Student: Which surface of the target, a WYL domain-containing protein, does this nanobody cover?

Target: MWDRELTSRLRAELPRWRWKSRLTHRGGTIDGETQKQNIHIEIEYARGHWFLNAYGLFGRRQPQWELTVEDARFTDFDEMVTTILAECK

Starting nanobody: QVQLVESGGGLVQAGGSLRLSCAASGYTFSIVIMGWFRQAPGKEREGVAAMAFRYGSPLYADSVKGRFTISRDKGKNTVYLQMDSLKPEDTATYYCAARVRIGGKLSDTHWGQGTQVTVSS

Folding the sequences together gives this model.
Amino acid sequence: MWDRELTSRLRAELPRWRWKSRLTHRGGTIDGETQKQNIHIEIEYARGHWFLNAYGLFGRRQPQWELTVEDARFTDFDEMVTTILAECK
Amino acid sequence: QVQLVESGGGLVQAGGSLRLSCAASGYTFSIVIMGWFRQAPGKEREGVAAMAFRYGSPLYADSVKGRFTISRDKGKNTVYLQMDSLKPEDTATYYCAARVRIGGKLSDTHWGQGTQVTVSS
Repeated sequence: MWDRELTSRLRAELPRWRWKSRLTHRGGTIDGETQKQNIHIEIEYARGHWFLNAYGLFGRRQPQWELTVEDARFTDFDEMVTTILAECK
Repeated sequence: QVQLVESGGGLVQAGGSLRLSCAASGYTFSIVIMGWFRQAPGKEREGVAAMAFRYGSPLYADSVKGRFTISRDKGKNTVYLQMDSLKPEDTATYYCAARVRIGGKLSDTHWGQGTQVTVSS
């Protein structure tokens, strides 16, 4: 359920972003983009822990690979969501 | 110290194909992300394709989606860029690039020497 909740939160909080989610309850990937930026997010979930990597993607004017969040570990779902939202602003 | 060795550039007619490869070598590292940037004369360097190594996730610039395919051989610390349906606009120096983890620390970007790709009309 956390996987569907995360996707719903991103769409609600960042409505100008186009989101493509390939998450299950065990983790997976989320890609988001606007005309000016994009993000690739990788999440693994195991035993109450989320492990997060987020990369700034390249595209039209997107400058380069940025590993904006690396091997971040969360035990609080809302904290993880807040971190992702901050990287998108 | 990590070194990137790229190969596979050359001259090809429009509509043709090339395959680039890049191998990372060095002492005790793991790849985080690896792929290619390119730079045409008079233009800024731009990202082309990358492989995020944790899940084996390919990432592409919009201009190459559907034409280029990045893949990896994890055991050889190598990525490949299959470039199909090449256009004159793809003409550039292609640079292999990687960020790796050494002793738990993420490196700055490592760069290859570059390989020329020229697509004639």

Tutor: It covers a face of strands and adjoining loops, with target Tyr55, Leu57, Trp65 and Leu67 bordered by polar residues such as His40, Glu42, Glu44 and Asp71. Numbering is sequential along each chain, not an antibody scheme. All structures and changes in binding here are computed, with nothing measured at the bench.

Student: What does the binder mutation I33N do? Ile33, in CDR1, rests against target Tyr55 and Trp65.

Tutor: It is predicted to impair binding. No reliable pose emerges, perhaps because a polar amide suits those aromatic rings poorly.

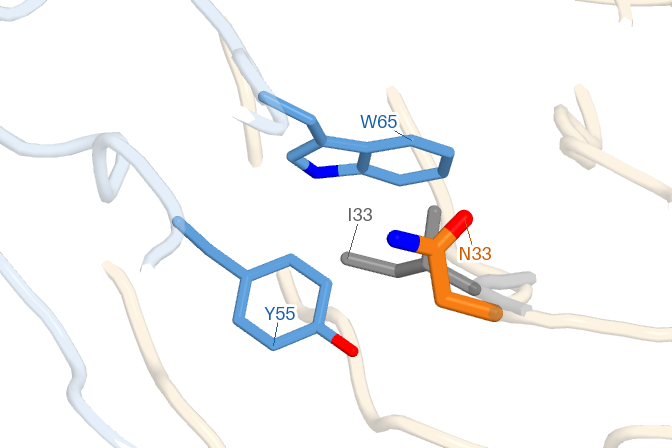
I33N overlaid on the earlier pose near target Tyr55 and Trp65, with the old side chain gray, the new orange and target residues blue. These views use one predicted model apiece and draw its polar contacts as dashes; some don't hold up in repeat predictions, and the text doesn't count them.

Student: And L59H+R99K? Leu59 in CDR2 touches target His40 and Leu57, while Arg99 in CDR3 grazes target Leu67.

Tutor: Predicted affinity rises, and this becomes the best design so far. His59 hydrogen-bonds to target Asp31 and His40 and lies against Leu57 and Phe58; Lys99 just brushes target Trp65. A polar ring plausibly suits this mixed patch, though the mutations aren't separated.

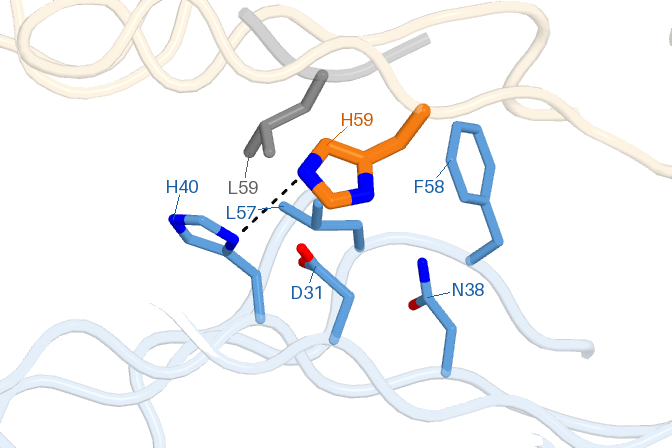
L59H with target Asp31, Asn38, His40, Leu57 and Phe58.

Student: With those kept, what about A97I? Ala97 in CDR3 sits against target Trp65.

Tutor: The predicted effect is strongly negative. The binder cannot be placed with confidence, suggesting too little room for a branched side chain.

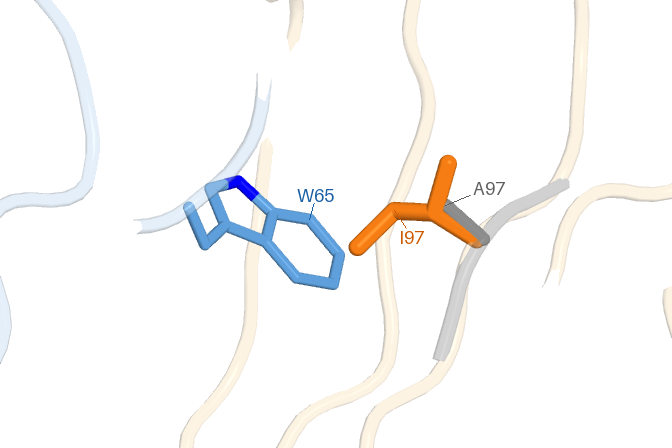
A97I overlaid on the earlier pose beside target Trp65.

Student: How does I33L+L106I fare? Ile33 now touches target Tyr55, Leu57 and Trp65, and Leu106 in CDR3 touches target Leu67.

Tutor: It is a much better predicted binder, so both mutations join the best design so far. Each residue keeps its partners, leaving the gain unexplained by contacts. Shifting a methyl branch may refine the fit at either site.

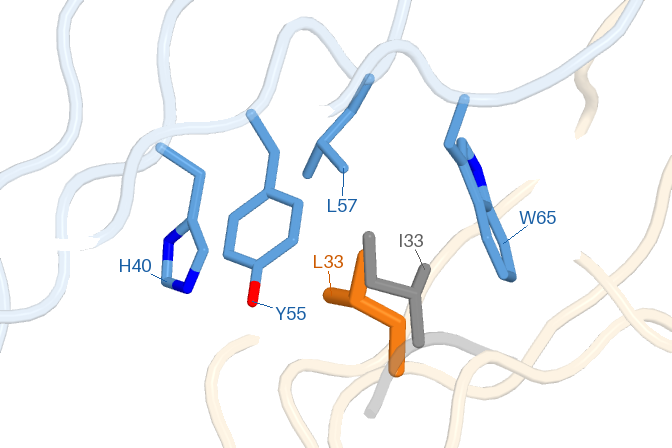
I33L with target His40, Tyr55, Leu57 and Trp65.

Student: What about A52E+R54W in CDR2? Ala52 meets target His40, and Arg54 forms a salt bridge with target Glu44.

Tutor: Predicted affinity falls sharply, and no dependable pose remains. Removing a positive charge and adding a negative one near target glutamates probably hurts, as might tryptophan's bulk.

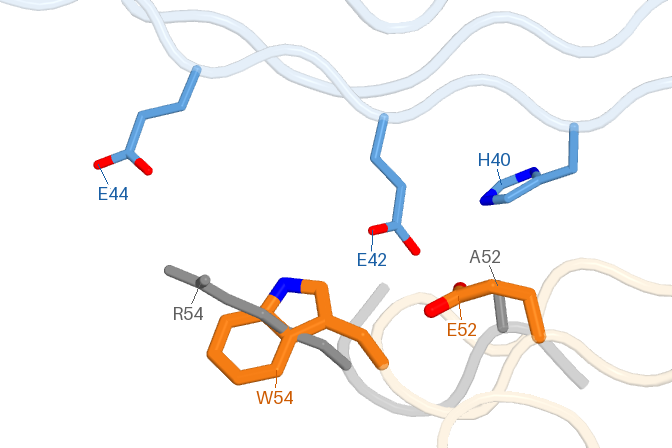
A52E+R54W with target His40, Glu42 and Glu44.

Student: Does A97I behave differently alongside Leu33 and Ile106? Ala97 still touches target Trp65.

Tutor: It is again predicted to impair binding severely. The pose is uncertain, so the apparent crowding seems to persist.

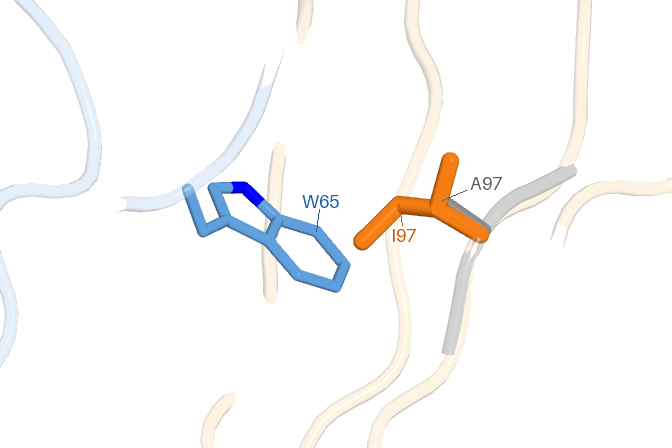
A97I laid onto the earlier pose, with target Trp65.

Student: And S57T+H59L? Ser57 has no consistent partner, while His59 hydrogen-bonds to target Asp31 and touches His40, Leu57 and Phe58.

Tutor: That design is a far poorer predicted binder. Thr57 reaches target His40, but Leu59 retains only target Leu57, and framework Arg45 loses its hydrogen bond to the backbone of target Pro63. Leucine's inability to hydrogen-bond to Asp31 may contribute.

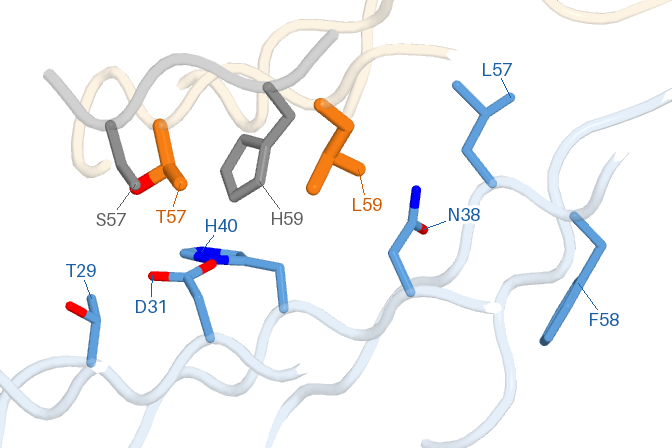
S57T+H59L with target Thr29, Asp31, His40, Leu57 and Phe58.

Student: What happens with Y55T+R101N? Binder Tyr55 lies over target Gly28, Thr29 and Glu42, and Arg101 pairs with target Asp71.

Tutor: Predicted affinity drops steeply. There is no trustworthy pose; losing either the broad ring or the salt bridge could be responsible.

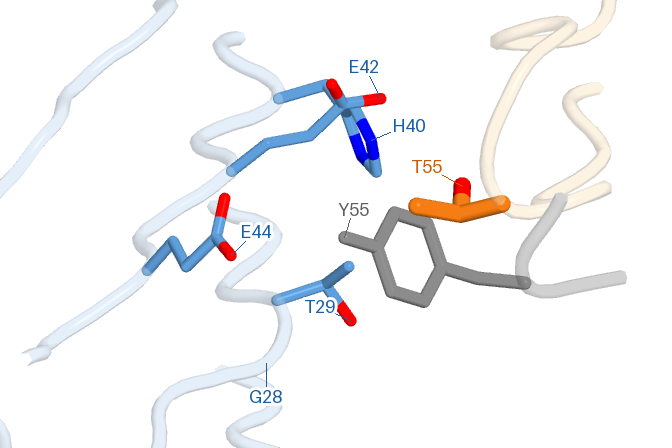
Y55T with target Gly28, Thr29, His40, Glu42 and Glu44.

Student: And L33I+H59L, restoring two starting residues? Leu33 touches target Tyr55, Leu57 and Trp65, and His59 bonds to target Asp31.

Tutor: The predicted effect is heavily negative. The binder shifts, Ile33 misses target Leu57, and Leu59 loses target Asp31 and Phe58. At least one of the replaced residues seems important for seating it.

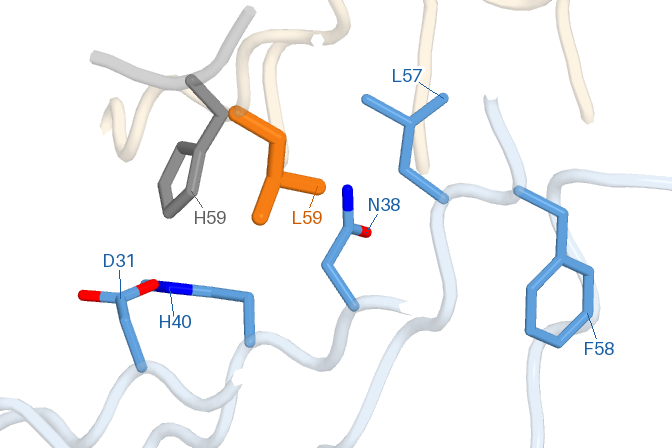
H59L with target Asp31, Asn38, His40, Leu57 and Phe58.

Student: How about S57T+G104D? Ser57 lacks a regular contact, and Gly104 in CDR3 skims target Asp71.

Tutor: Binding is predicted to be greatly impaired. Thr57 touches target His40 while His59 loses that contact, and Asp104 lies near target Asp71. Competition for His40 or repulsion between the aspartates could explain it.

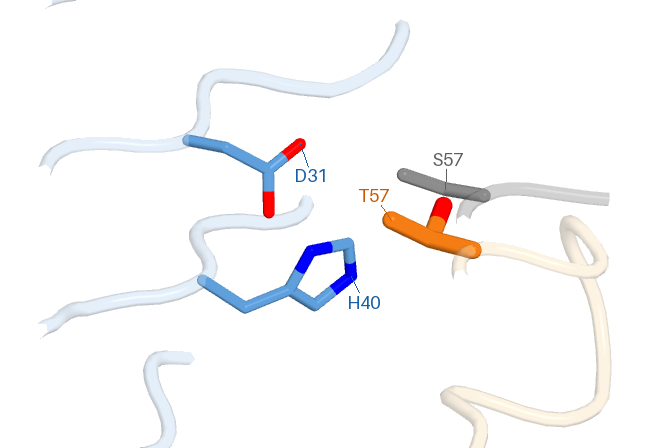
S57T with target Asp31 and His40.

Student: What does S57V do at that same unengaged serine?

Tutor: It is predicted to improve binding and is carried into the best design so far. Val57 meets target Arg22, and binder Thr109 gains a hydrogen bond to target Gln64. Valine may nestle against arginine's hydrocarbon stem. Similarly shaped threonine is polar, but appears only with other mutations, which clouds the comparison.

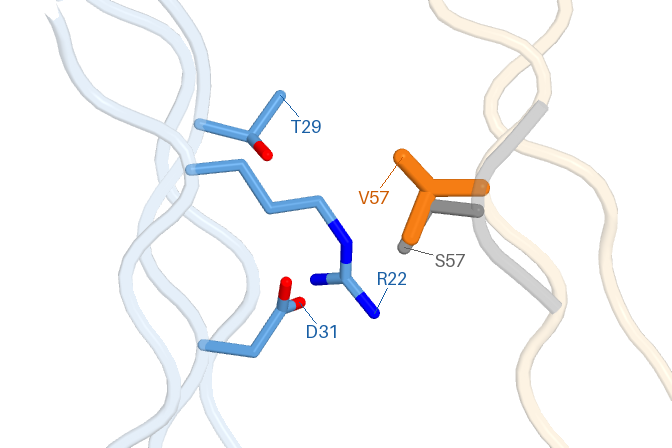
S57V with target Arg22, Thr29 and Asp31.

Student: And Y55F+I106W? Binder Tyr55 covers target Gly28, Thr29 and Glu42; Ile106 touches target Leu67, and its backbone hydrogen-bonds to target Glu70.

Tutor: This is a much poorer predicted binder. Phe55 keeps its partners and Trp106 adds contacts, including target Asn53 and Tyr55, but the links to target Arg22 and from Thr109 to target Gln64 vanish. The larger ring may displace the binder, or the missing hydroxyl may matter.

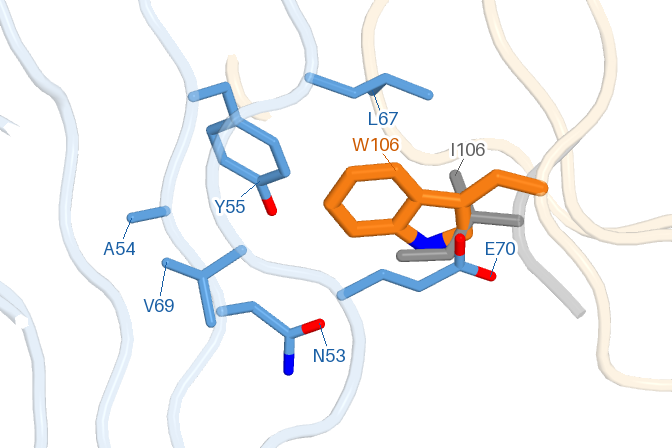
I106W with target Asn53, Tyr55, Leu67 and Glu70.

Student: What about L33H+Y55G? Leu33 sits among target Tyr55, Leu57 and Trp65, and binder Tyr55 spans target Gly28, Thr29 and Glu42.

Tutor: Predicted affinity falls a long way, with no credible pose. One mutation makes a hydrophobic contact polar and the other removes a ring, so either could be costly.

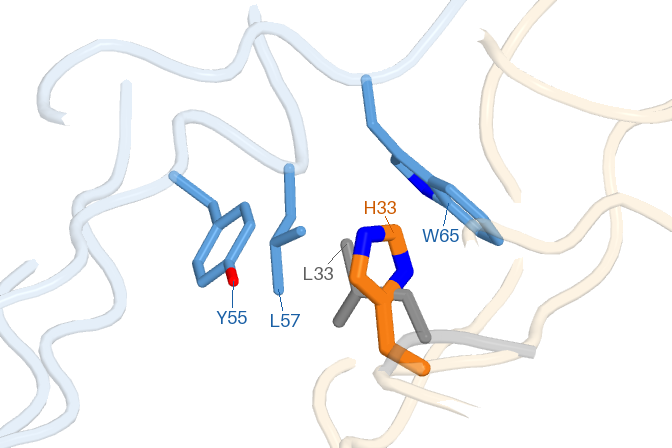
L33H overlaid on the earlier pose with target Tyr55, Leu57 and Trp65.

Student: And A97K+R101M? Ala97 abuts target Trp65, and Arg101 is salt-bridged to target Asp71.

Tutor: The predicted effect is large and negative. Lys97 still touches Trp65, but Met101 has no stable partner, and framework Phe37 and Arg45 leave target Pro63. Crowding and the lost charge pair are both plausible causes.

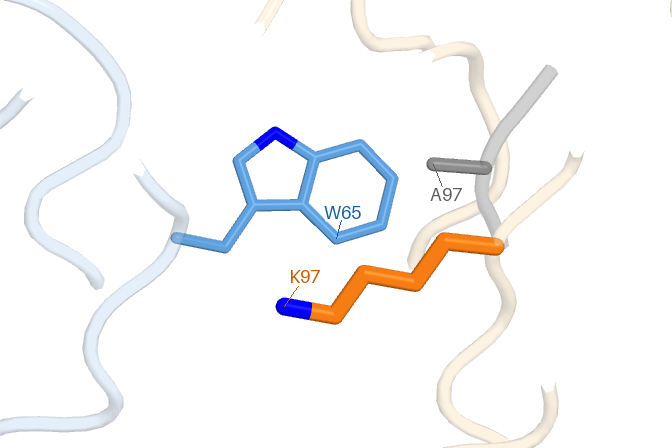
A97K beside target Trp65.

Student: How does L33I+G35R do? Leu33 contacts target Tyr55, Leu57 and Trp65, and Gly35 only grazes that tryptophan.

Tutor: It is predicted to impair binding badly. Arg35 hydrogen-bonds to the target Trp65 backbone and pairs with target Glu66, yet Ile33 keeps only target Tyr55 and the framework releases target Pro63. Arginine may wedge the surfaces apart.

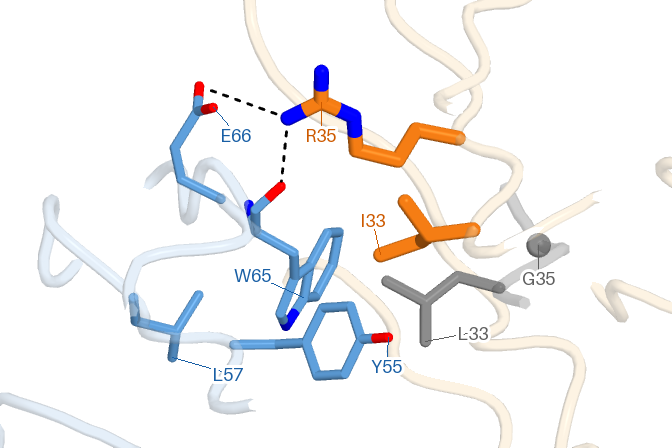
L33I+G35R with target Tyr55, Leu57, Trp65 and Glu66.

Student: And A50V+Y55P? Ala50 touches target Trp65, while binder Tyr55 rests on target Gly28, Thr29 and Glu42.

Tutor: Predicted affinity is far lower. Val50 adds target Leu57 and Phe58, Pro55 trades target Gly28 and Glu42 for Arg22, and framework contacts with target Pro63 disappear. Valine may crowd the site, or proline may distort CDR2.

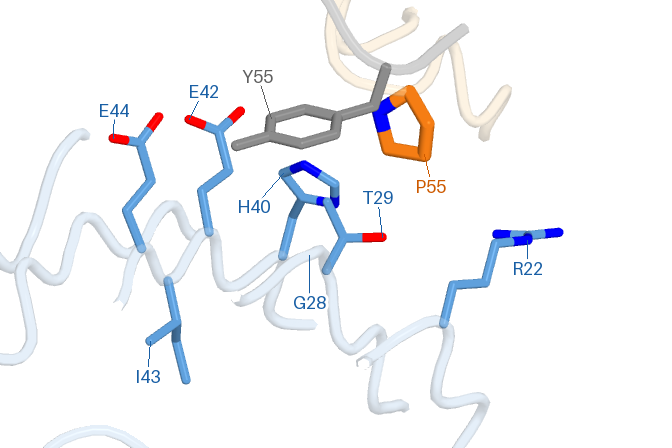
Y55P with target Arg22, Gly28, Thr29 and Glu42.

Student: What about G35N alone, where glycine lightly brushes target Trp65?

Tutor: It is a far poorer predicted binder. Asn35 makes only glancing contact with target Gln64 and Trp65, while Phe37 loses that tryptophan and Leu33 loses target Leu57. As with arginine, a side chain here seems to take up needed space.

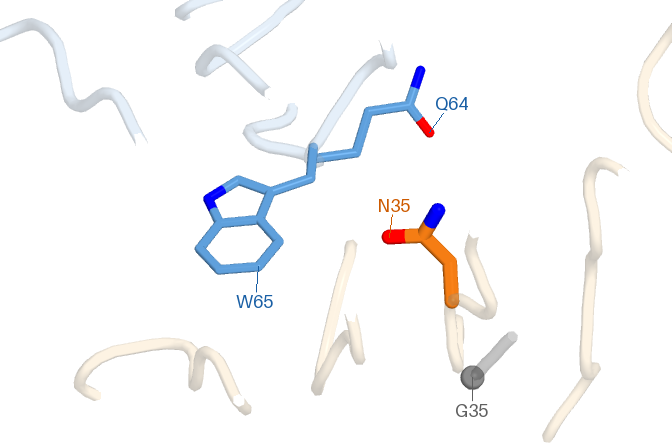
G35N with target Gln64 and Trp65, the old binder laid onto the new pose.

Student: And L33K, replacing the leucine against target Tyr55, Leu57 and Trp65?

Tutor: The predicted effect is strongly negative. The pose shifts, and Lys33 hydrogen-bonds to target Thr68 and the backbones of Gly56, Trp65 and Leu67, abandoning Tyr55 and Leu57. Those bonds probably cannot repay burying a charge and losing hydrophobic contact.

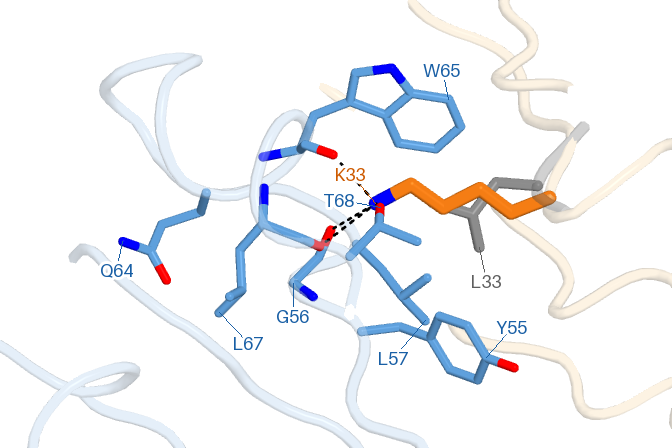
L33K with target Tyr55, Gly56, Leu57, Trp65, Leu67 and Thr68, the old binder laid onto the new pose.

Student: What does A98Y+I106L do? Ala98 skims target Trp65, and Ile106 touches target Leu67 with a backbone bond to target Glu70.

Tutor: Predicted affinity falls markedly. Tyr98 still hardly meets Trp65; Leu106 adds target Tyr55 but loses the Glu70 bond, and Thr109 lets go of target Gln64. Either mutation might reshape CDR3.

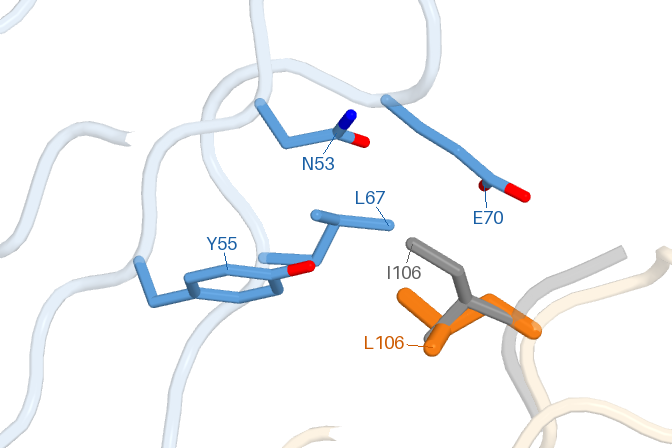
I106L with target Asn53, Tyr55, Leu67 and Glu70.

Student: Which design is best overall?

Tutor: The one carrying I33L+S57V+L59H+R99K+L106I. It is a much better predicted binder than the start, with a confidently modelled interface.

Its sequence: QVQLVESGGGLVQAGGSLRLSCAASGYTFSIVLMGWFRQAPGKEREGVAAMAFRYGVPHYADSVKGRFTISRDKGKNTVYLQMDSLKPEDTATYYCAAKVRIGGKISDTHWGQGTQVTVSS

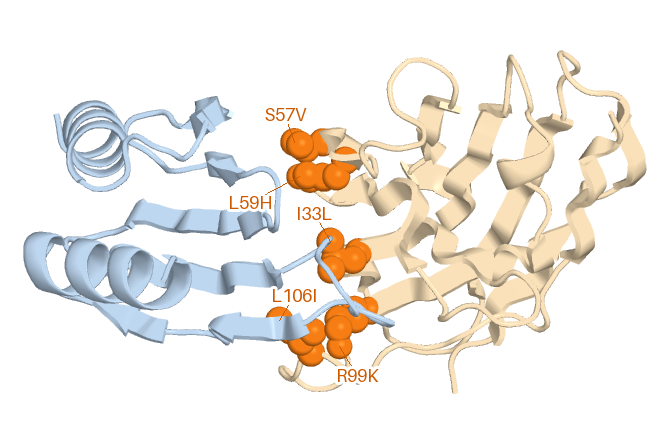
The whole final complex, target pale blue and binder pale orange, with side chains that differ from the start as orange spheres.

Student: So what does this target want from a binder?

Tutor: The predictions favor a close hydrophobic fit around target Trp65: binder Leu33, which also reaches target Tyr55 and Leu57, with small residues at 35, 50 and 97. Framework Phe37 and Arg45 hold the neighboring target loop at Pro63.

Farther out, they favor His59 hydrogen-bonding to target Asp31 and His40, Val57 against target Arg22, binder Tyr55 over target Gly28, Thr29 and Glu42, and Ile106 on target Leu67. Arg54 and Arg101 supply positive charges for target Glu44 and Asp71. Apart from 33, 35, 57 and 97, these preferences rest on paired mutations or modelled contacts alone.

They disfavor polar or charged residues at 33, added bulk at 35 or 97 and, less certainly, acidic residues facing the target's carboxylates. Extra contacts tend not to help when they cost the ones that seat the binder.